The target is the KH type-2 domain of small ribosomal subunit protein uS3 from Rickettsia typhi.

Target sequence: IRDLINKWFNQAQISRVLIERPSNKSIIININAKKPNIIIGKNGSEIDKLKKAIENMTFLKEVYINIHEVR

Starting nanobody, numbered sequentially along the chain: EVQLVESGGGLVQPGGSLTLSCAASGFTSSFYVSAWYRQAPGKKRELVAGIISPDVKNYMDSVKGRFTISRDNAKNSVYLQMNSLRAEDTAVYYCARLGFDGEEGSWTLHWGQGTLVTVSS

Predicted structure:
Amino acid sequence: IRDLINKWFNQAQISRVLIERPSNKSIIININAKKPNIIIGKNGSEIDKLKKAIENMTFLKEVYINIHEVR
Amino acid sequence: EVQLVESGGGLVQPGGSLTLSCAASGFTSSFYVSAWYRQAPGKKRELVAGIISPDVKNYMDSVKGRFTISRDNAKNSVYLQMNSLRAEDTAVYYCARLGFDGEEGSWTLHWGQGTLVTVSS
């Protein structure tokens, strides 16, 4: 039960990620998710956190994130 | 519950090599960003290397060509291969992982407890 509860909350959102490098210093991350609003957050607050965290964790300066809804 | 456990630290002579490992438990996400940080006594924690995918890896300038970050999704593990070690590489090394926490509804940064690397003759 404990493991199932934890996995239940983690599993529903992201099904596929495609990463593109248009240049040496930029990256495009395409995320397929069933419930994009949760990943984007209110007024984009969560997607902004993701973008800043990636820039800070990888030395990348131009990170672009696209979220695509999937059924 | 997500937990990160580092291993592979130790005492090594200058010019030597070590492989650090970071095993994650409880992670099932298909997307996460991993990084290694280090902190020497009396200094600020600094980013050493980051990985998003096998083709997207970056390093701090002083470790380029000596350190390699890699990831094994089947083992849910991230590695740092450290070659040509120098005294200045002495530090506690921490792994970090950024993933989406569905329970919190947020992108969450998780940290390991750290593993000590000492480079001394």

All structures and effects on binding described here are computed predictions, not measurements.

Round 1 applies F31N+E103D to the starting design, the first template, and predicted affinity falls sharply. In the template, Phe31 of CDR1 rests on the target's strand residues Val17 and Ile29, while Glu103 of CDR3 has no stable contact. The variant cannot be placed reliably on the target. Replacing an aromatic ring with a small polar amide on a hydrophobic surface is the likelier cause, although the swaps are not tested separately.

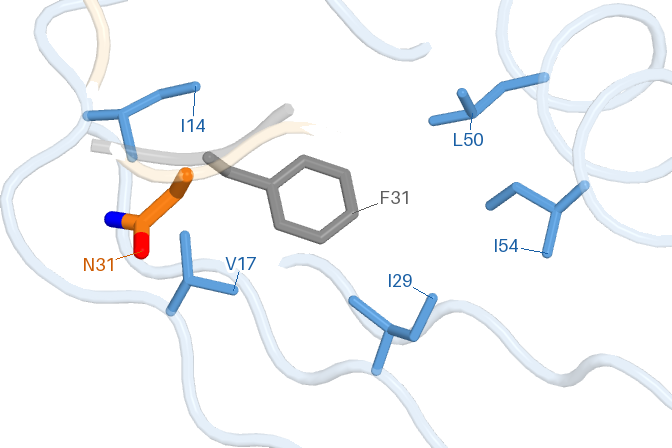
F31N near target Ile14, Val17, Ile29, Leu50 and Ile54, with the old side chain gray, the new one orange and target residues blue. Each close-up shows one of several predicted models, with close polar atoms joined by dashes; the text follows the consensus of the predictions, so the two can differ.

In round 2, N58S+G102W is predicted to be advantageous. Gly102 of CDR3 has no stable partner, whereas Trp102 lies against target Asn10, Gln13, Ile38 and Ile39. In CDR2, Ser58 keeps the contact of Asn58 with target Phe59, but the hydrogen bond moves from the backbone of target Thr58 to that of Phe59. Framework Tyr37 also gains a hydrogen bond to the backbone of target Asn56. Either the added indole surface or the rearranged hydrogen bonds could account for the gain. Both swaps enter the template.

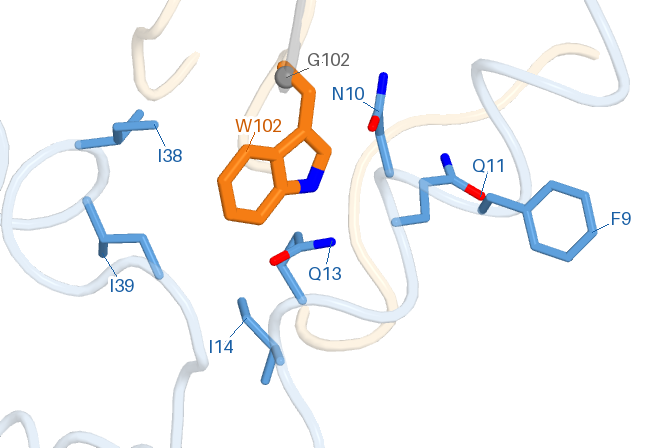
G102W with target Asn10, Gln13, Ile38, Ile39 and their neighbors.

Round 3 tests V33W+F100M, which is computed to be strongly unfavorable. Val33 of CDR1 sits against Ile54 and Met57 on a target helix, and Phe100 of CDR3 covers target Ile38 and Ile39. No dependable complex emerges for the variant. Tryptophan may be too large for the space that valine fills, and flexible methionine may cover the isoleucines less well than a ring does. The template is unchanged.

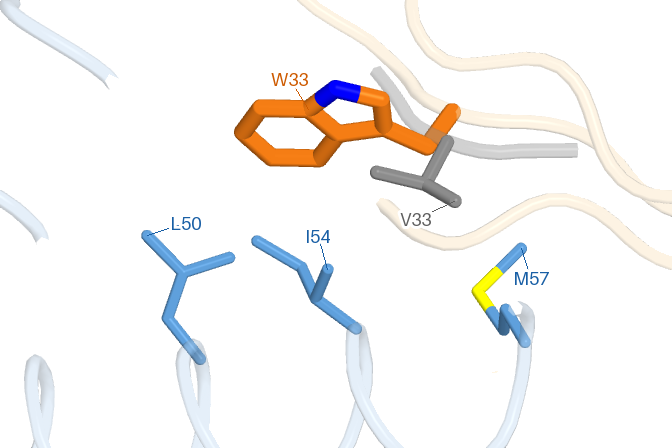
V33W beside target Leu50, Ile54 and Met57.

V33I+W102G, in round 4, is predicted to be tolerated, with affinity about level. Binder Ile33 touches target Ile54 and Met57 just as valine does, while Gly102 gives up the contacts with target Asn10, Gln13, Ile38 and Ile39. Either Trp102 contributes less than its footprint suggests, or the slightly larger isoleucine compensates for its loss. Neither swap is carried forward.

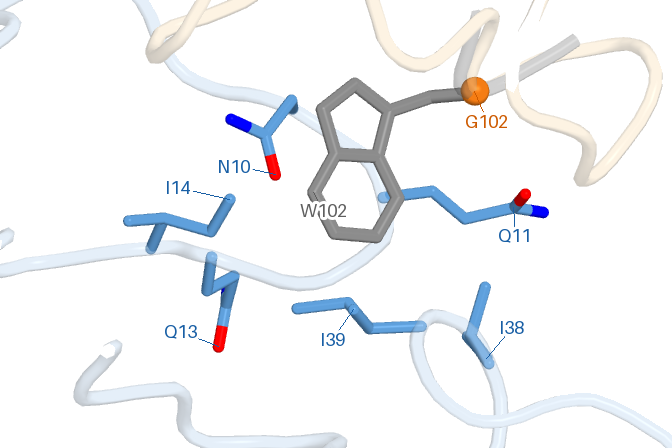
W102G with target Asn10, Gln11, Gln13, Ile14, Ile38 and Ile39.

With S29G+G50R in round 5, predicted affinity is far lower. Ser29 of CDR1 only grazes target Gln11 and Ile14, and Gly50 of CDR2 lies just within reach of target Met57 and Thr58. The variant has no convincing binding mode and is dropped. A long, charged arginine plausibly finds no room where glycine lets the target helix approach, though added flexibility in CDR1 could also contribute.

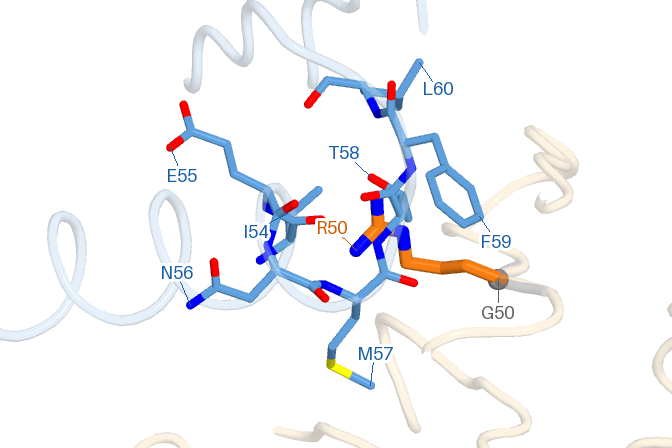
G50R laid onto the template's pose, with target residues Ile54 through Leu60.

Round 6 introduces F31Y+L109Y, and predicted affinity falls. Binder Phe31 contacts target Ile14, Val17, Ile29 and Ile31 in this template, but Tyr31 retains only Val17. In CDR3, Tyr109 keeps the leucine's contact with target Met57 and adds Ala53. The lost packing points to position 31, where a hydroxyl would be costly to bury among aliphatic side chains. The template stays as it is.

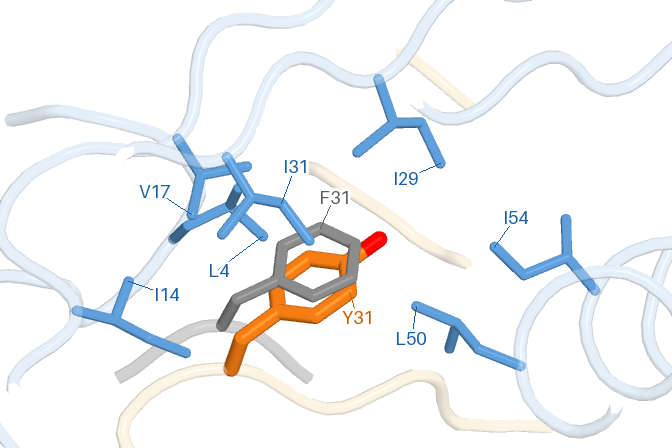
F31Y among target Leu4, Ile14, Val17, Ile29, Ile31, Leu50 and Ile54.

The round 7 pair, W102G+S106R, is predicted to be damaging. Binder Gly102 trades the broad tryptophan contact for a glancing one with target Gln11, and Arg106, like serine, only skirts target Glu46 and Lys49. Binder Phe100 picks up target Ala12, but Trp107 of CDR3 loses its hydrogen bond to the backbone of target Ile39. Since W102G is tolerated in round 4, the difference may lie in Arg106 or in the absence of Ile33. The pair is set aside.

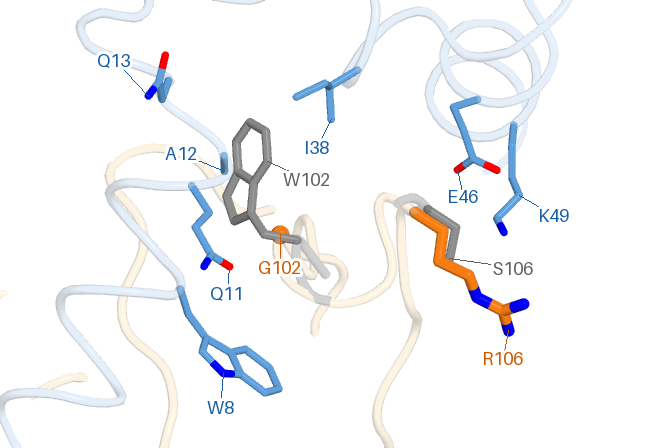
W102G+S106R with target Trp8, Gln11, Ala12, Gln13, Ile38, Glu46 and Lys49.

In round 8, F100A+W107L lowers predicted affinity steeply. Binder Trp107 lies against target Ile39, Glu46 and Leu50, donates a hydrogen bond to the Ile39 backbone, and bonds to Glu46 through its own backbone. Nearby, binder Phe100 covers target Ile38 and Ile39. Without the two rings, no reliable complex is obtained, probably because much of the hydrophobic surface of CDR3 disappears along with the indole donor. Both aromatics stay in the template.

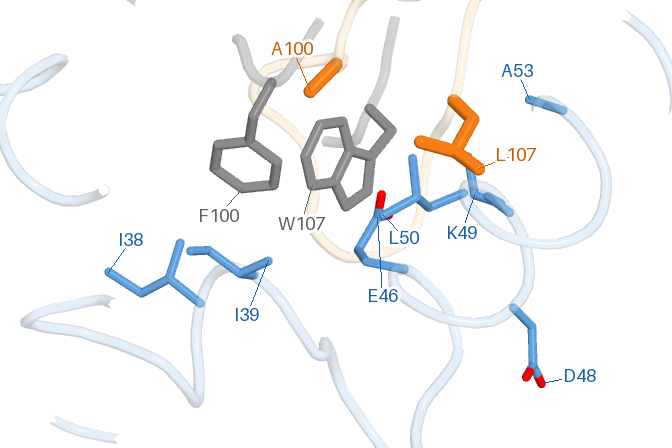
F100A+W107L laid onto the template's pose, near target Ile38, Ile39, Glu46 and Leu50.

Round 9 combines F31I+W107P and is computed to be highly unfavorable. The template's contacts at both sites give way to an uncertain placement of the whole binder. Isoleucine is hydrophobic, but may not reach across target Ile14, Val17, Ile29 and Ile31 as phenylalanine does. Proline lacks both the indole that bonds to target Ile39 and a backbone NH to offer Glu46. Either swap could be responsible, and neither is kept.

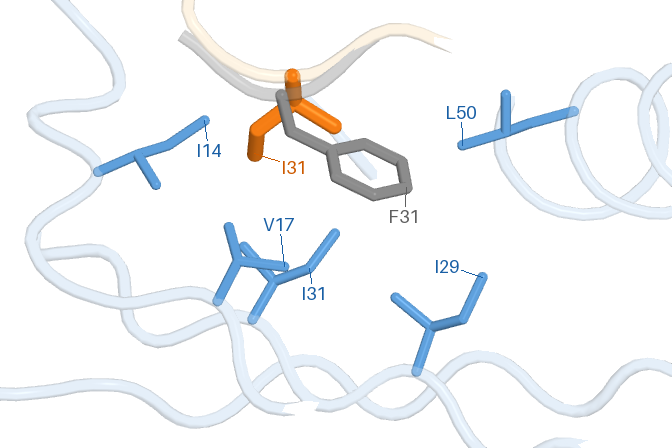
F31I with target Ile14, Val17, Ile29, Ile31 and Leu50.

For S30R+S58F in round 10, predicted affinity rises. In CDR1, Arg30 preserves the serine's hydrogen bond to the backbone of target Ile14, adds one to the Ser15 backbone and lies along both residues. Binder Phe58 forfeits the bond to the target Phe59 backbone but spreads over Arg21, Thr58, Phe59 and Leu60. Elsewhere, binder Phe27 gains target Asn6, binder Tyr37 loses its bond to target Asn56, and binder Val56 leaves target Ile27. Broader coverage at the two swapped sites appears to outweigh the losses, and this variant becomes the template.

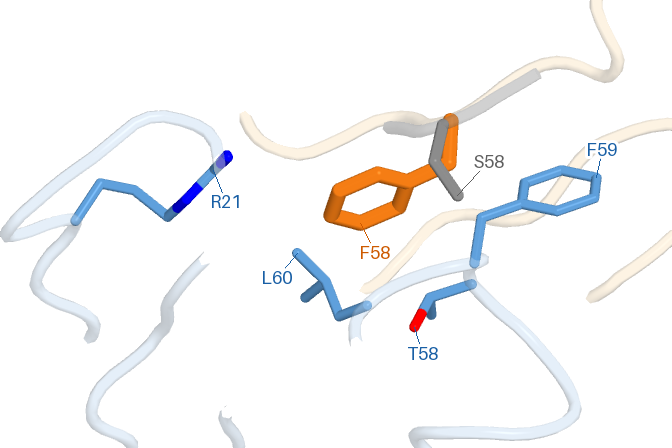
S58F beside target Arg21, Thr58, Phe59 and Leu60.

Round 11 makes two CDR3 swaps, L98I+S106H, and the result is computed to be favorable. Ile98 meets the same target helix residues as leucine, namely Leu50, Ala53 and Met57. His106 turns the serine's marginal contact into packing and a hydrogen bond with target Glu46. Binder Trp107 now also reaches target Ile47, while binder Phe27 and Leu109 lose target Asn6 and Met57, respectively. The gain may reflect the imidazole pairing with a carboxylate, a closer fit of the branched isoleucine, or both. Both swaps are carried forward.

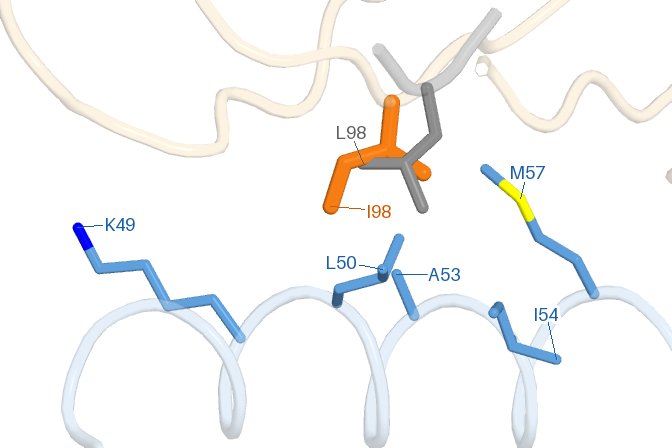
L98I against target Lys49, Leu50, Ala53, Ile54 and Met57.

F58S+G105P leaves predicted affinity essentially unchanged in round 12. Binder Ser58 gives up target Arg21, Thr58 and Leu60 but recovers the hydrogen bond to the Phe59 backbone, which may be an even trade. Pro105 in CDR3, like glycine, scarcely reaches target Ile38 and Glu46. Among other shifts, Ile52 and Val56 of CDR2 move from target Ile19 to Ile27. The template is retained.

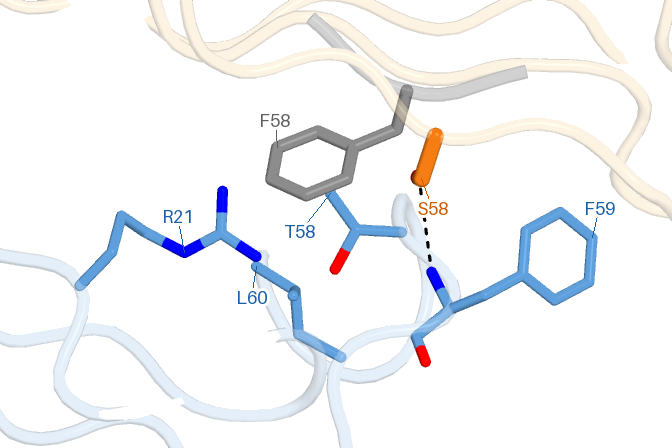
F58S with target Arg21, Thr58, Phe59 and Leu60.

Round 13 tries F58S+H106S, which is predicted to be tolerated without a gain, so the template stands. Binder Ser58 again exchanges wider packing for a bond to the target Phe59 backbone, and Ser106 loses the histidine's hydrogen bond to target Glu46. Because the variant undoes one swap from each of rounds 10 and 11 at no evident cost, the remaining Arg30 and Ile98 may matter more to the binder than Phe58 and His106. Contacts alone would not have suggested this for Ile98.

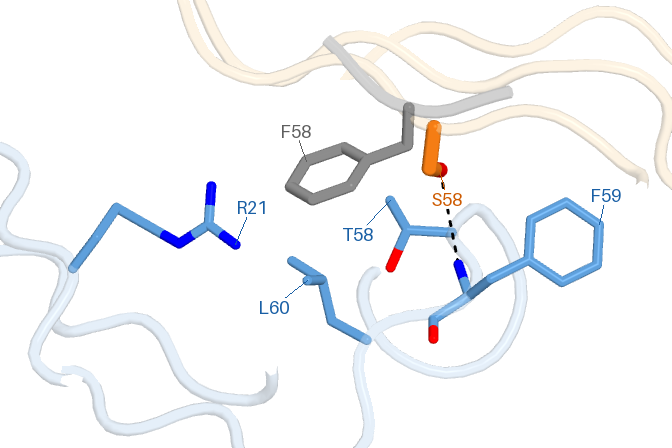
F58S next to target Arg21, Thr58, Phe59 and Leu60.

In round 14, F31S+H106K is predicted to be severely damaging. Binder Phe31 now nestles among target Ile14, Val17, Ile29, Ile31 and Leu50, and binder His106 bonds to target Glu46. The variant yields no trustworthy complex and is discarded. As the histidine appears dispensable in round 13, the likelier cause is that a small polar serine leaves the hydrophobic pocket empty, though a penalty from lysine is not excluded.

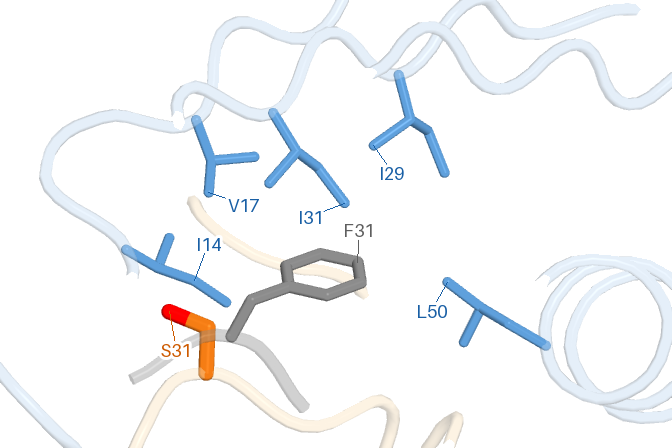
F31S laid onto the template's pose, among target Ile14, Val17, Ile29, Ile31 and Leu50.

Round 15 brings W102E+W107P, and predicted affinity is much lower. In the template, Trp102 spans target Asn10, Gln13, Ile14, Ile38 and Ile39, while binder Trp107 covers target Ile39, Glu46, Ile47 and Leu50. The variant's position on the target is unresolved, as with the same proline in round 9. Losing the packing and hydrogen bonds of Trp107 probably matters, and a carboxylate beside the target's isoleucines may add to the cost. Both tryptophans are retained.

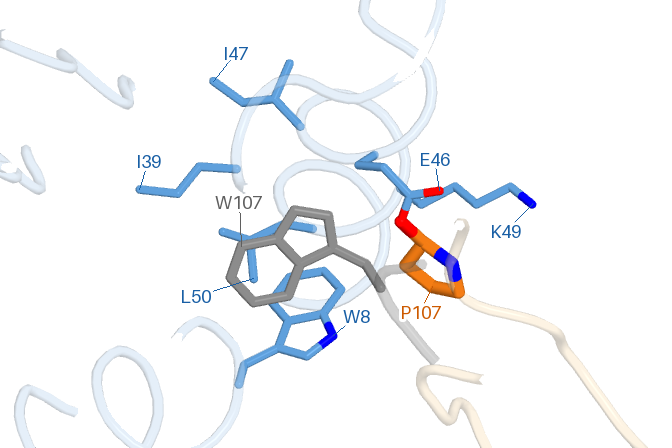
W107P with target Trp8, Ile39, Glu46, Ile47, Lys49 and Leu50.

With A96Y+W102I in round 16, predicted affinity falls by a wide margin. At the base of CDR3, Tyr96 presses on target Met57, which alanine only brushes, and Ile102 exchanges the whole tryptophan footprint for target Phe9. Binder Phe27, Ile52 and Ile98 lose target Lys7, Thr58 and Met57, respectively. The tyrosine may wedge the surfaces apart, although its effect cannot be separated from that of Ile102. Neither swap is adopted.

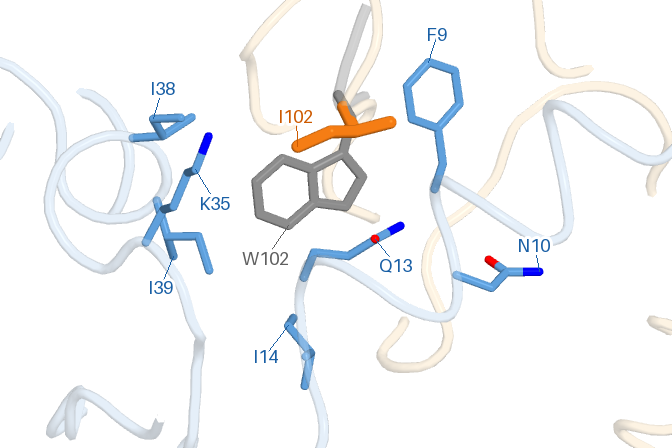
W102I near target Phe9, Asn10, Gln13, Ile14, Lys35, Ile38 and Ile39.

Round 17 examines R30Q+A96W, which is computed to be unfavorable. Binder Arg30 bonds to the backbones of target Gln11 and Ile14 in this template, whereas Gln30 makes only faint contact with target Gln13. Binder Trp96 gains packing against target Ala53 and Met57, yet framework Leu47 and Met60 lose target Phe59, and binder Ile52 loses target Thr58. As in round 16, bulk at position 96 seems to gain local contact at the expense of its neighbors, and the missing hydrogen bonds may also count. The template is unchanged.

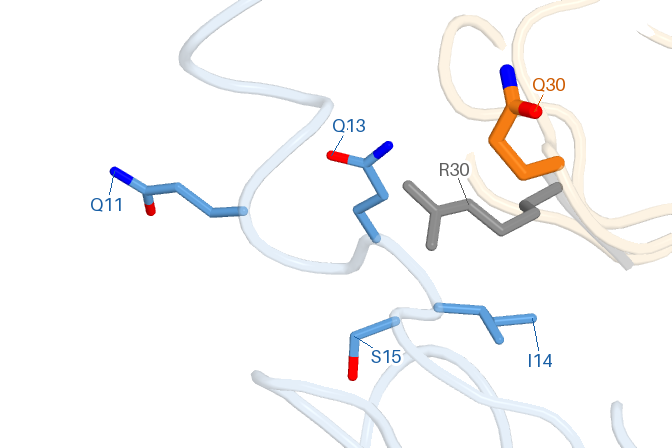
R30Q beside target Gln11, Gln13, Ile14 and Ser15.

In round 18, F31Y+G105E gives a far lower predicted affinity and is not kept. Binder Phe31 fills its hydrophobic pocket in the template and Gly105 lies at the fringe of target Ile38 and Glu46, but the variant has no well-defined placement. Tyr31 also accompanies a loss in round 6. The larger loss here may come from placing a glutamate near target Glu46, since uncharged proline is tolerated at the same position in round 12.

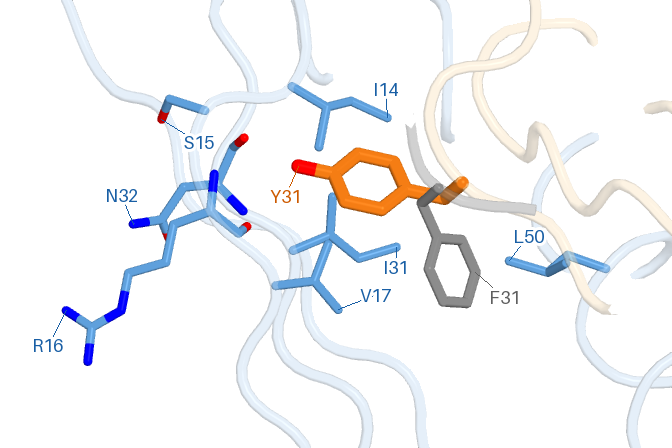
F31Y laid onto the template's pose, near target Ile14, Val17, Ile31 and Leu50.

The best design is the template from round 11, which carries S30R+N58F+L98I+G102W+S106H relative to the start. Its predicted affinity is far higher than that of the starting nanobody, and its interface is modelled with moderate confidence.

Final sequence: EVQLVESGGGLVQPGGSLTLSCAASGFTSRFYVSAWYRQAPGKKRELVAGIISPDVKFYMDSVKGRFTISRDNAKNSVYLQMNSLRAEDTAVYYCARIGFDWEEGHWTLHWGQGTLVTVSS

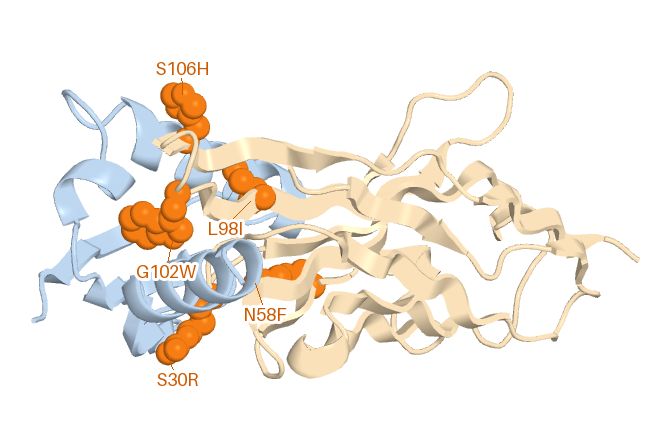
The whole final complex, with the target pale blue, the binder pale orange and side chains that differ from the start as orange spheres.

Against this target, the predictions favor a mainly hydrophobic interface supported by hydrogen bonds to the target backbone. Its apparent anchors are binder Phe31, in the pocket formed by target Ile14, Val17, Ile29, Ile31 and Leu50, and binder Phe100 and Trp107, over target Ile38, Ile39 and the helix bearing Glu46. Every variant that alters one of these loses predicted affinity, although always alongside a second swap. Compact aliphatic residues at binder positions 33, 35 and 98 suit the target helix from Leu50 to Met57, while framework Leu47 and Met60 cover target Phe59.

Around this core, the predictions favor arginine at binder position 30, reaching the target backbone near Ile14, and tryptophan at 102, though its removal is tolerated alongside Ile33. Binder position 58 accepts phenylalanine or serine, and 106 accepts histidine or serine. With the caution that paired swaps require, the predictions argue against smaller or more polar residues at 31, loss of the rings at 100 and 107, bulky side chains at 33, 50 and 96, and charged ones at 102, 105 and 106.